A binder for this site on the ribosomal protein S18 acetylase RimI-like enzyme from Micrococcaceae faced a mixed chemical problem. Aromatic and aliphatic side chains lay among charged residues and exposed backbone, so covering the nonpolar surface also meant finding partners for polar groups that would otherwise bond to water.

Target sequence: MTDTQTFSTSIGDLSIELAAPEHYQHVGELTAESYFAAGHFDSPDNEYLDFVRKVAERAAQTEIYVVRREEEIIGSMTLIRAGSDYADIARADELEIRMLSVDPAAQRRGVGRSMVQAAIERARLIPGINAVSLTTGSSWDSARGLYESLGFIHYPERDWFVPNTDIELVVYAYSLQPRRIQPGSR

Starting minibinder sequence: MSKRKLSDDELLVRMSELMAHLDLAKRRAKAELKKAGKPNGPIIFSEEDVKMLRKFFDEFEELSK

Predicted complex (target, then binder):
């Protein structure tokens, strides 16, 4: 609806909110710069970096959140439902996290953790969503450990291989309602 | 030596960037299917994209230990 989706963080001067159209250009540049700085794209003009700059198109199919410190945007993430062109592994009742970025100058402050926690809070507010999900590399021990420390659980039966390779991806999910209502048990 | 532990934010961003390379390979494969008039065909990554992905994933495996 029209209610502002704003989430508090444990980092006192930060807030996380749904991106408005006036944020879109900054989100695109932040994400592209964050990815280019990681060092695997060969040019700032790489077609995928151009793709991530097309934020208005992404926002039409997803929810994009920004992390603000006062007026400055220092982080972003994209929350995605099954059926979107941006969804990778989401089931119909899941909210998938993708395209997370943090300003390099702010990358030692727990901004990413705060965004993941906000994604969980957001998912609780969406009727029909039972989990937050993501996929990551099977051999990336510290990254998997990070999500486990945030309460995500590995679902081995959902693991998959990159097509025509032996590169394995694992699926993690945070269940929003781990205690189910059972018939006659309340 | 460069044995510094990546911060949580650095881990999340680096992981996101590497997953972006996978997404790029998928989009290339989908674009080729669309050009061929077979938008619902099976996704098959090019040999070049597979080699790139393996290199980058292995490299991050070392950084994330």
């Amino acid at each position: 609806m029209t209610d502002t989706q704003t989430f508090s963080t444990s980092i006192g001067d930060l807030s996380i909110e749904l991106a408005a159209p006036e944020h879109y250009q900054h989100v695109g540049e932040l994400t592209a710069e964050s990815y280019f700085a990681a060092g695997h794209f060969d040019s700032p003009d790489n077609e995928y970096l151009d793709f991530v700059r097309k934020v208005a198109e992404r926002a039409a199919q997803t929810e994009i959140y920004v992390v603000r410190r006062e007026e400055e945007i220092i982080g972003s993430m994209t929350l995605i439902r099954a059926g979107s062109d941006y969804a990778d592994i989401a089931r119909a009742d899941e909210l998938e996290i993708r395209m997370l970025s943090v300003d390099p100058a702010a990358q030692r402050r727990g901004v990413g953790r705060s965004m993941v926690q906000a994604a969980i809070e957001r998912a609780r507010l969406i009727p029909g969503i039972n989990a937050v999900s993501l996929t990551t590399g099977s051999s990336w021990d510290s990254a998997r450990g990070l999500y486990e420390s945030l309460g995500f659980i590995h679902y081995p039966e959902r693991d998959w291989f990159v097509p025509n390779t032996d590169i394995e991806l694992v699926v993690y999910a945070y269940s929003l309602q781990p205690r189910r209502i059972q018939p006659g048990s309340r | 030596m460069s044995k510094r532990k990546l911060s949580d934010d650095e881990l999340l961003v680096r992981m996101s960037e590497l997953m972006a390379h996978l997404d790029l390979a998928k989009r290339r494969a989908k674009a080729e299917l669309k050009k061929a008039g077979k938008p619902n065909g099976p996704i098959i990554f090019s040999e070049e994209d597979v080699k790139m992905l393996r290199k980058f994933f292995d490299e991050f495996e070392e950084l994330s230990k």

The 65-residue binder met the target mainly through two helices. Structures and outcomes alike were computed rather than measured, with the effect of each change judged from the predicted interface. Changes below always belong to the binder, and the residues they contacted belong to the target.

## Candidate 1

In the starting design, binder H21 lay against target H40 and F41, R27 against F51, and F56 against H40. H21K+R27K+F56M left predicted binding about the same. K21 kept only F41, K27 approached the like-charged target K54, and M56 made no steady contact, suggesting that the lost packing mattered little. The start remained the current lead.

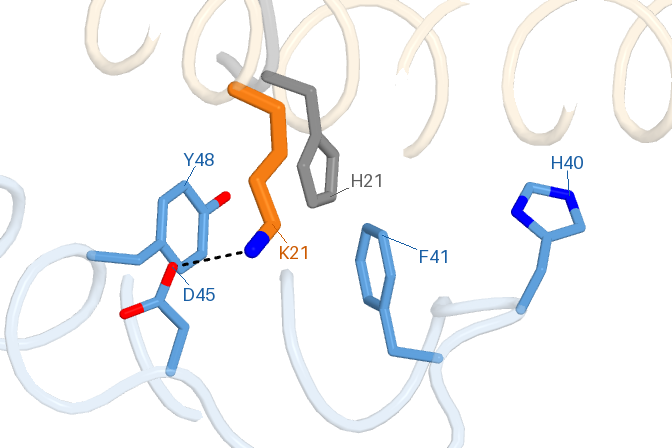
H21K near target H40, F41, D45 and Y48, with the old side chain gray, the new one orange and target residues blue. The close-ups each come from a single predicted structure, whose polar contacts are dashed; a bond that most other predictions lack is treated as absent in the text.

## Candidate 2

F57M replaced a second-helix ring that rested on target W140, I167 and L169. This was predicted to diminish binding. Methionine reached only W140 and lost the backbone hydrogen bond to it, so a flexible chain probably filled this space less well than a ring.

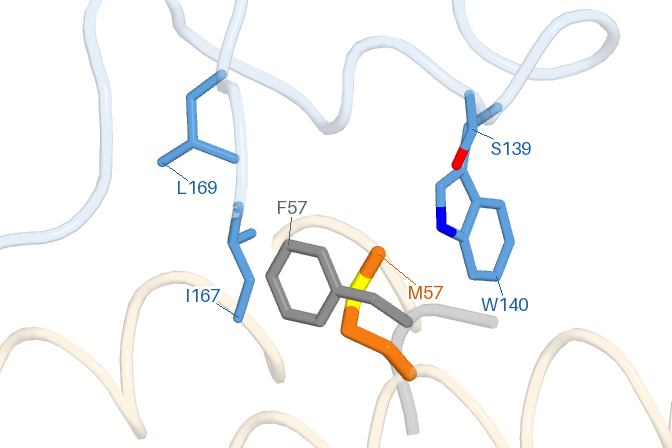
F57M with target S139, W140, I167 and L169.

## Candidate 3

M15Y+R54V altered a first-helix methionine touching target T136, W140 and Y147, and a second-helix arginine paired with D166. The candidate was a poorer predicted binder. Y15 hydrogen-bonded to the T135 backbone but left Y147, while V54 still touched I167 without the salt bridge. Either the bulkier ring or the missing charge could have been responsible.

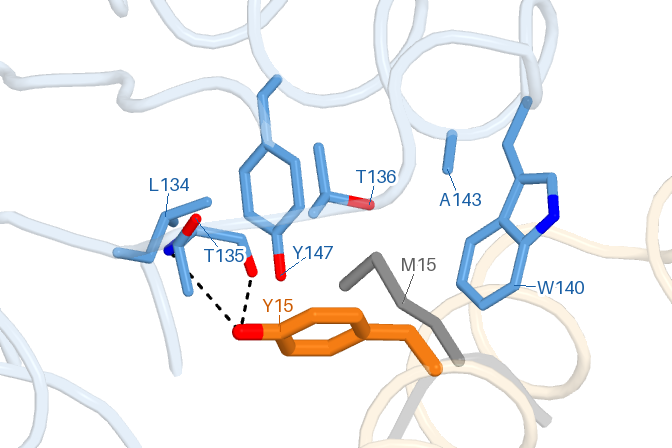
M15Y among target T135, T136, W140 and Y147.

## Candidate 4

Along the first helix, E10 formed a salt bridge with target R108, V13 touched S101 and V102, and L24 met Y48. E10Q+V13I+L24F was expected to make little difference. I13 added Q107 and F24 added N46 and E47, perhaps offsetting the loss of the salt bridge. The changes were not kept.

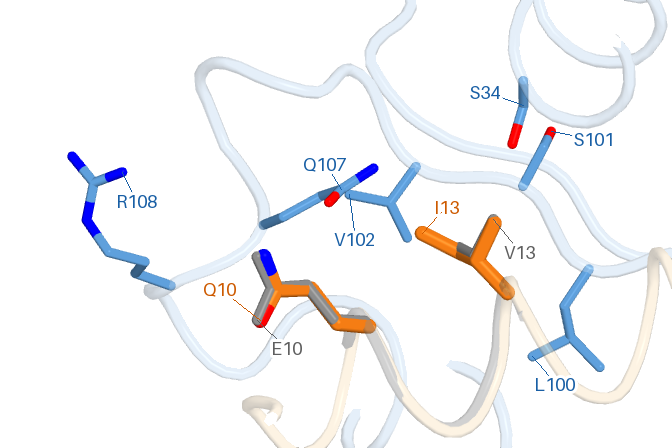
V13I and E10Q beside target S101, V102, Q107 and R108.

## Candidate 5

K26A+F56T+E61N changed residues that paired with target D88, leaned on H40 and hydrogen-bonded to S139, respectively. The combination was expected to hurt. T56 still touched H40 and N61 bonded to S139 and W140, but A26 had no steady partner, making the lost salt bridge a plausible, unproven cause.

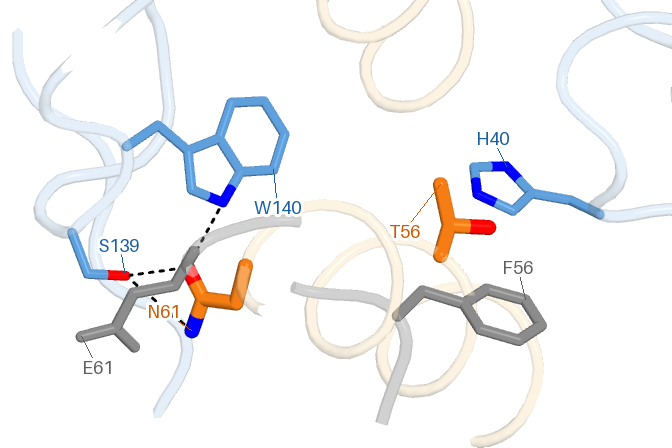
E61N and F56T with target H40, S139 and W140.

## Candidate 6

M15N+L53F replaced the methionine beside target T136, W140 and Y147, and a leucine that only grazed V162 and I167. The pair was predicted to boost binding and became the current lead. N15 hydrogen-bonded to T136 and the T135 backbone, while F53 settled onto V162 and I167. A compact amide may have suited the polar strand and a larger ring the nonpolar patch, although neither change was tested alone.

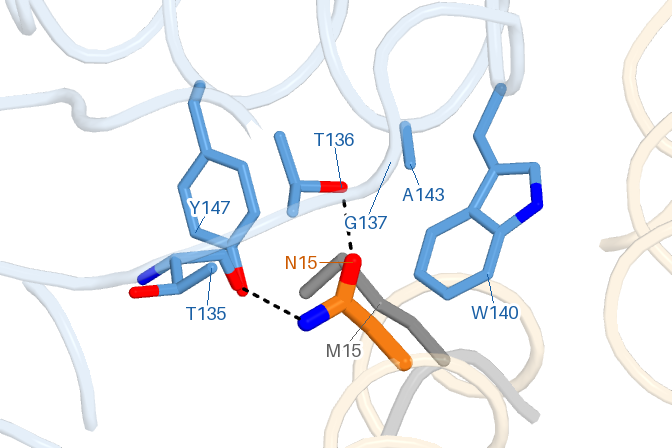
M15N beside target T135, T136, W140 and Y147.

## Candidate 7

Binder D8 formed a salt bridge with target R113, and L11 touched S142 and L146. D8M+L11M gave a poorer predicted binder. Both methionines retained the earlier packing partners, which pointed to the lost charge pair as the likely cost.

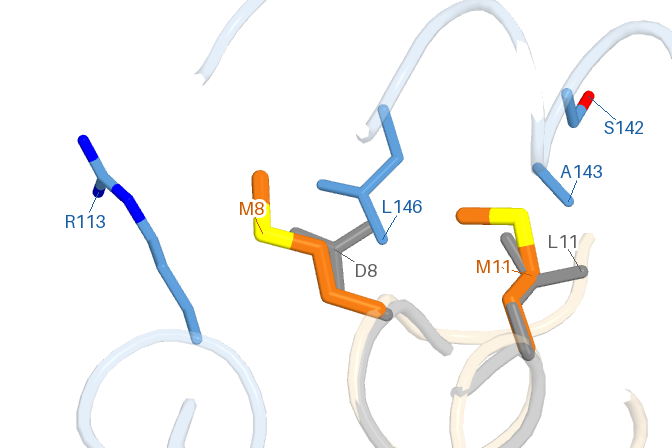
L11M and D8M near target R113, S142, A143 and L146.

## Candidate 8

D9F+R14V replaced an aspartate hydrogen-bonded to the backbone of target G110, V111 and G112, and an arginine touching A38. It was predicted to diminish binding greatly. F9 lay against V102 and Q107 without those bonds, and V14 touched W140. Backbone amides at the start of a helix commonly hold an anion, a role that phenylalanine could not fill, and this probably contributed.

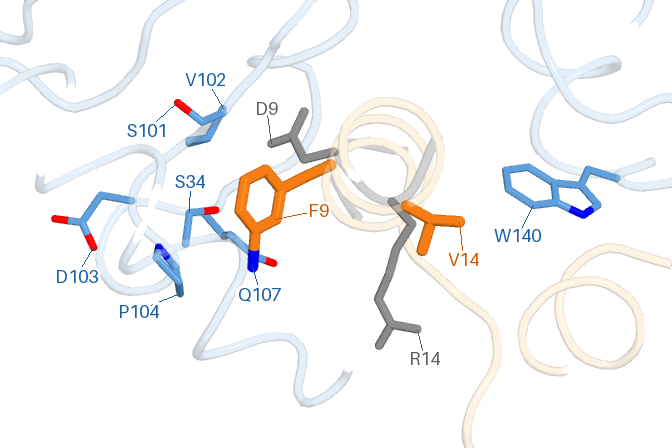
D9F and R14V with target V102, Q107 and W140.

## Candidate 9

With D9N+N15F+L18F, the changes fell on the same aspartate, the asparagine bonded to target T135 and T136, and a leucine against W140. Together they were expected to hurt. N9 bonded to the R108 and G112 backbone but not to G110 or V111, F15 packed without hydrogen bonds, and F18 added L169. The polar losses seemingly outweighed any added packing.

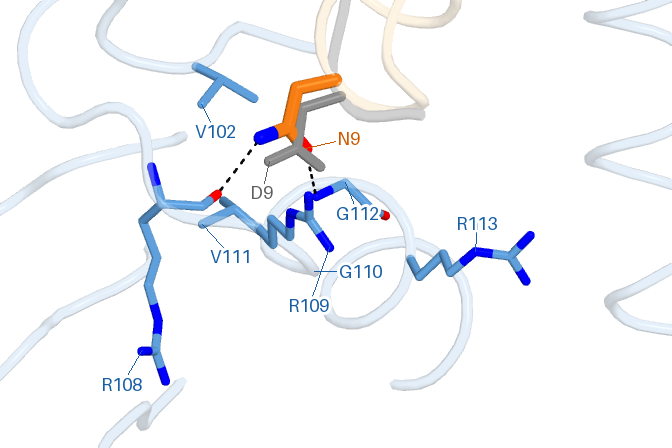
D9N beside target V102 and R108 through R113.

## Candidate 10

D9H+R54V+F56H altered the binder's partners for the target G110–G112 backbone, D166 and H40. A poorer predicted binder resulted. H56 stayed against H40, but H9 merely touched V102 and Q107, and V54 could not pair with D166. Either lost polar interaction might account for the decline.

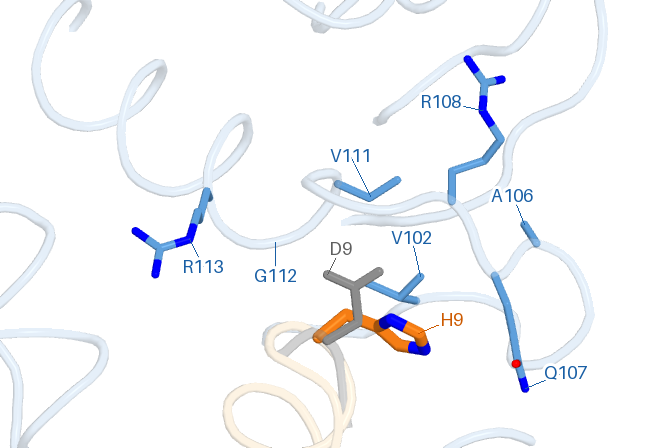
D9H near target V102, Q107, V111 and G112.

## Candidate 11

R27E reversed the charge of a first-helix residue lying on target F51. Predicted binding was essentially unchanged, and the current lead stood. E27 also lay on F51, suggesting that this contact depended little on charge.

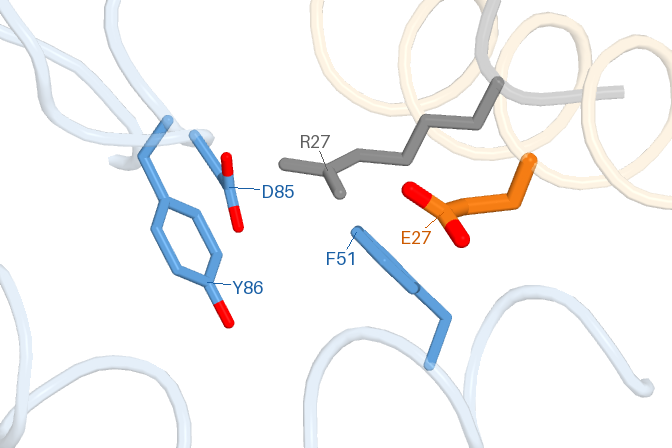
R27E with target F51, D85 and Y86.

## Candidate 12

Binder R27 touched target F51, F57 met G137, W140 and I167, and F60 met W140 and A143. R27H+F57T+F60I was expected to hurt badly. H27 and T57 scarcely reached the target, while I60 kept W140. Given the earlier result for F57M, losing the ring at position 57 was a likely contributor.

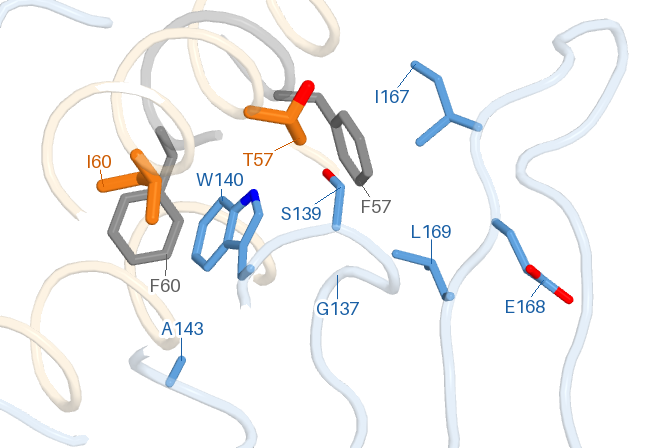
F57T and F60I around target G137, W140, A143 and I167.

## Candidate 13

L11F+E59Q changed a leucine against target S142 and L146 and a glutamate hydrogen-bonded to H40. These changes were predicted to diminish binding. F11 retained only S142, and Q59 hardly brushed H40. A poorly fitting ring, the lost hydrogen bond or both may have mattered.

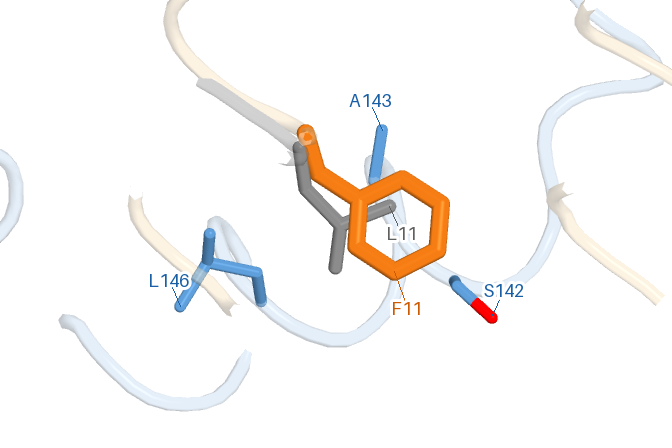
L11F beside target S142, A143 and L146.

## Candidate 14

In the current lead, L11 touched target S142 and L146, S16 sat among Y35, M99 and L100, and M19 reached T135 and L169. L11H+S16T+M19Y made a poorer predicted binder. T16 gained a hydrogen bond to Y35 and Y19 one to the T135 backbone, but H11 lost L146 and Y19 lost L169. Binder S7 and D8 also lost contacts, so the added bulk may have shifted the helix.

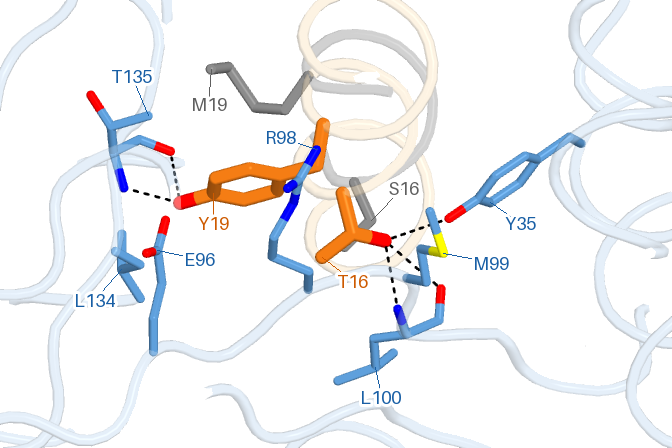
M19Y and S16T among target Y35, R98, L100 and T135.

## Candidate 15

E17D shortened a first-helix acid that touched target Y35 and hydrogen-bonded to H40. This single change was expected to help and was carried forward. D17 gave up H40, kept Y35 and added a side-chain hydrogen bond to Y48 alongside the existing backbone one. The shorter chain probably positioned its carboxylate better for that tyrosine.

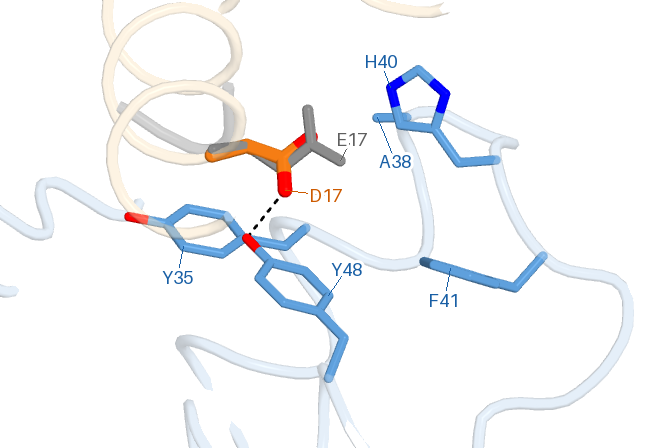
E17D with target Y35, H40, F41 and Y48.

## Candidate 16

L18F+F45L+F57Y changed a leucine on target W140, a loop phenylalanine on V162 and P163, and the ring against G137, W140 and I167. The result was a better predicted binder and became the current lead. F18 gained V162 as L45 released it, while Y57 preserved the ring's packing and added hydrogen bonds to S139 and the backbone of S138 and S139. The hydroxyl plausibly suited this polar loop, though its contribution was not isolated.

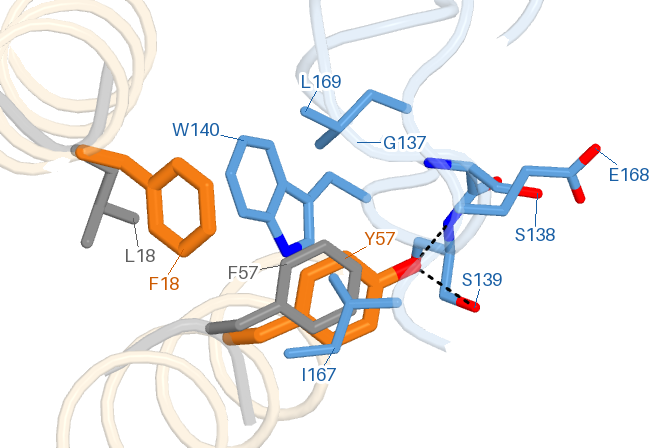
F57Y and L18F near target S138, S139, W140 and I167.

## The resulting design

Candidate 16 was the best overall, carrying M15N+E17D+L18F+F45L+L53F+F57Y, and was a far better predicted binder than the start.

Final sequence: MSKRKLSDDELLVRNSDFMAHLDLAKRRAKAELKKAGKPNGPIILSEEDVKMFRKFYDEFEELSK

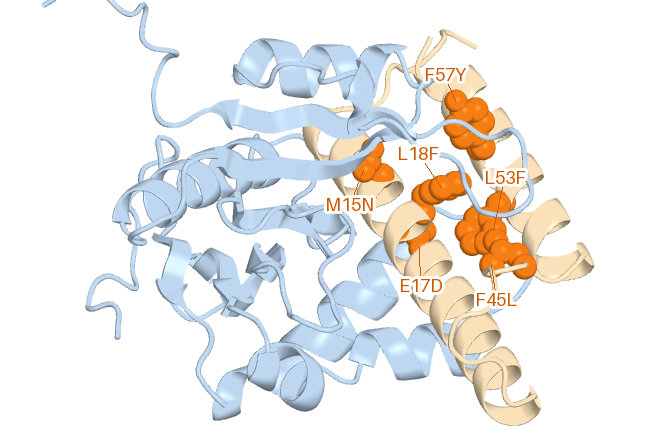
The final complex, with the target pale blue, the binder pale orange and side chains that differ from the start as orange spheres.

On the binder's first helix, the predictions favored short polar side chains matched to polar partners: aspartate at 9 for the target G110–G112 backbone, aspartate at 17 for Y48 and, less certainly, asparagine at 15 for T135 and T136. On the second helix they favored an aromatic ring at 57 against target W140. Tyrosine there, like phenylalanine at 18 and 53 near target V162, was supported only in combination with other changes.

The predictions also favored keeping leucine at 11 and the charges of binder D8, K26 and R54, opposite target R113, D88 and D166, although this evidence too came from combined changes. Candidates fared worse whenever they replaced D9, removed the ring at 57 or placed a ring at 15, making these the changes to avoid. Binder positions 10, 13, 21, 24 and 27 appeared more tolerant, each accepting a substitution with little predicted effect.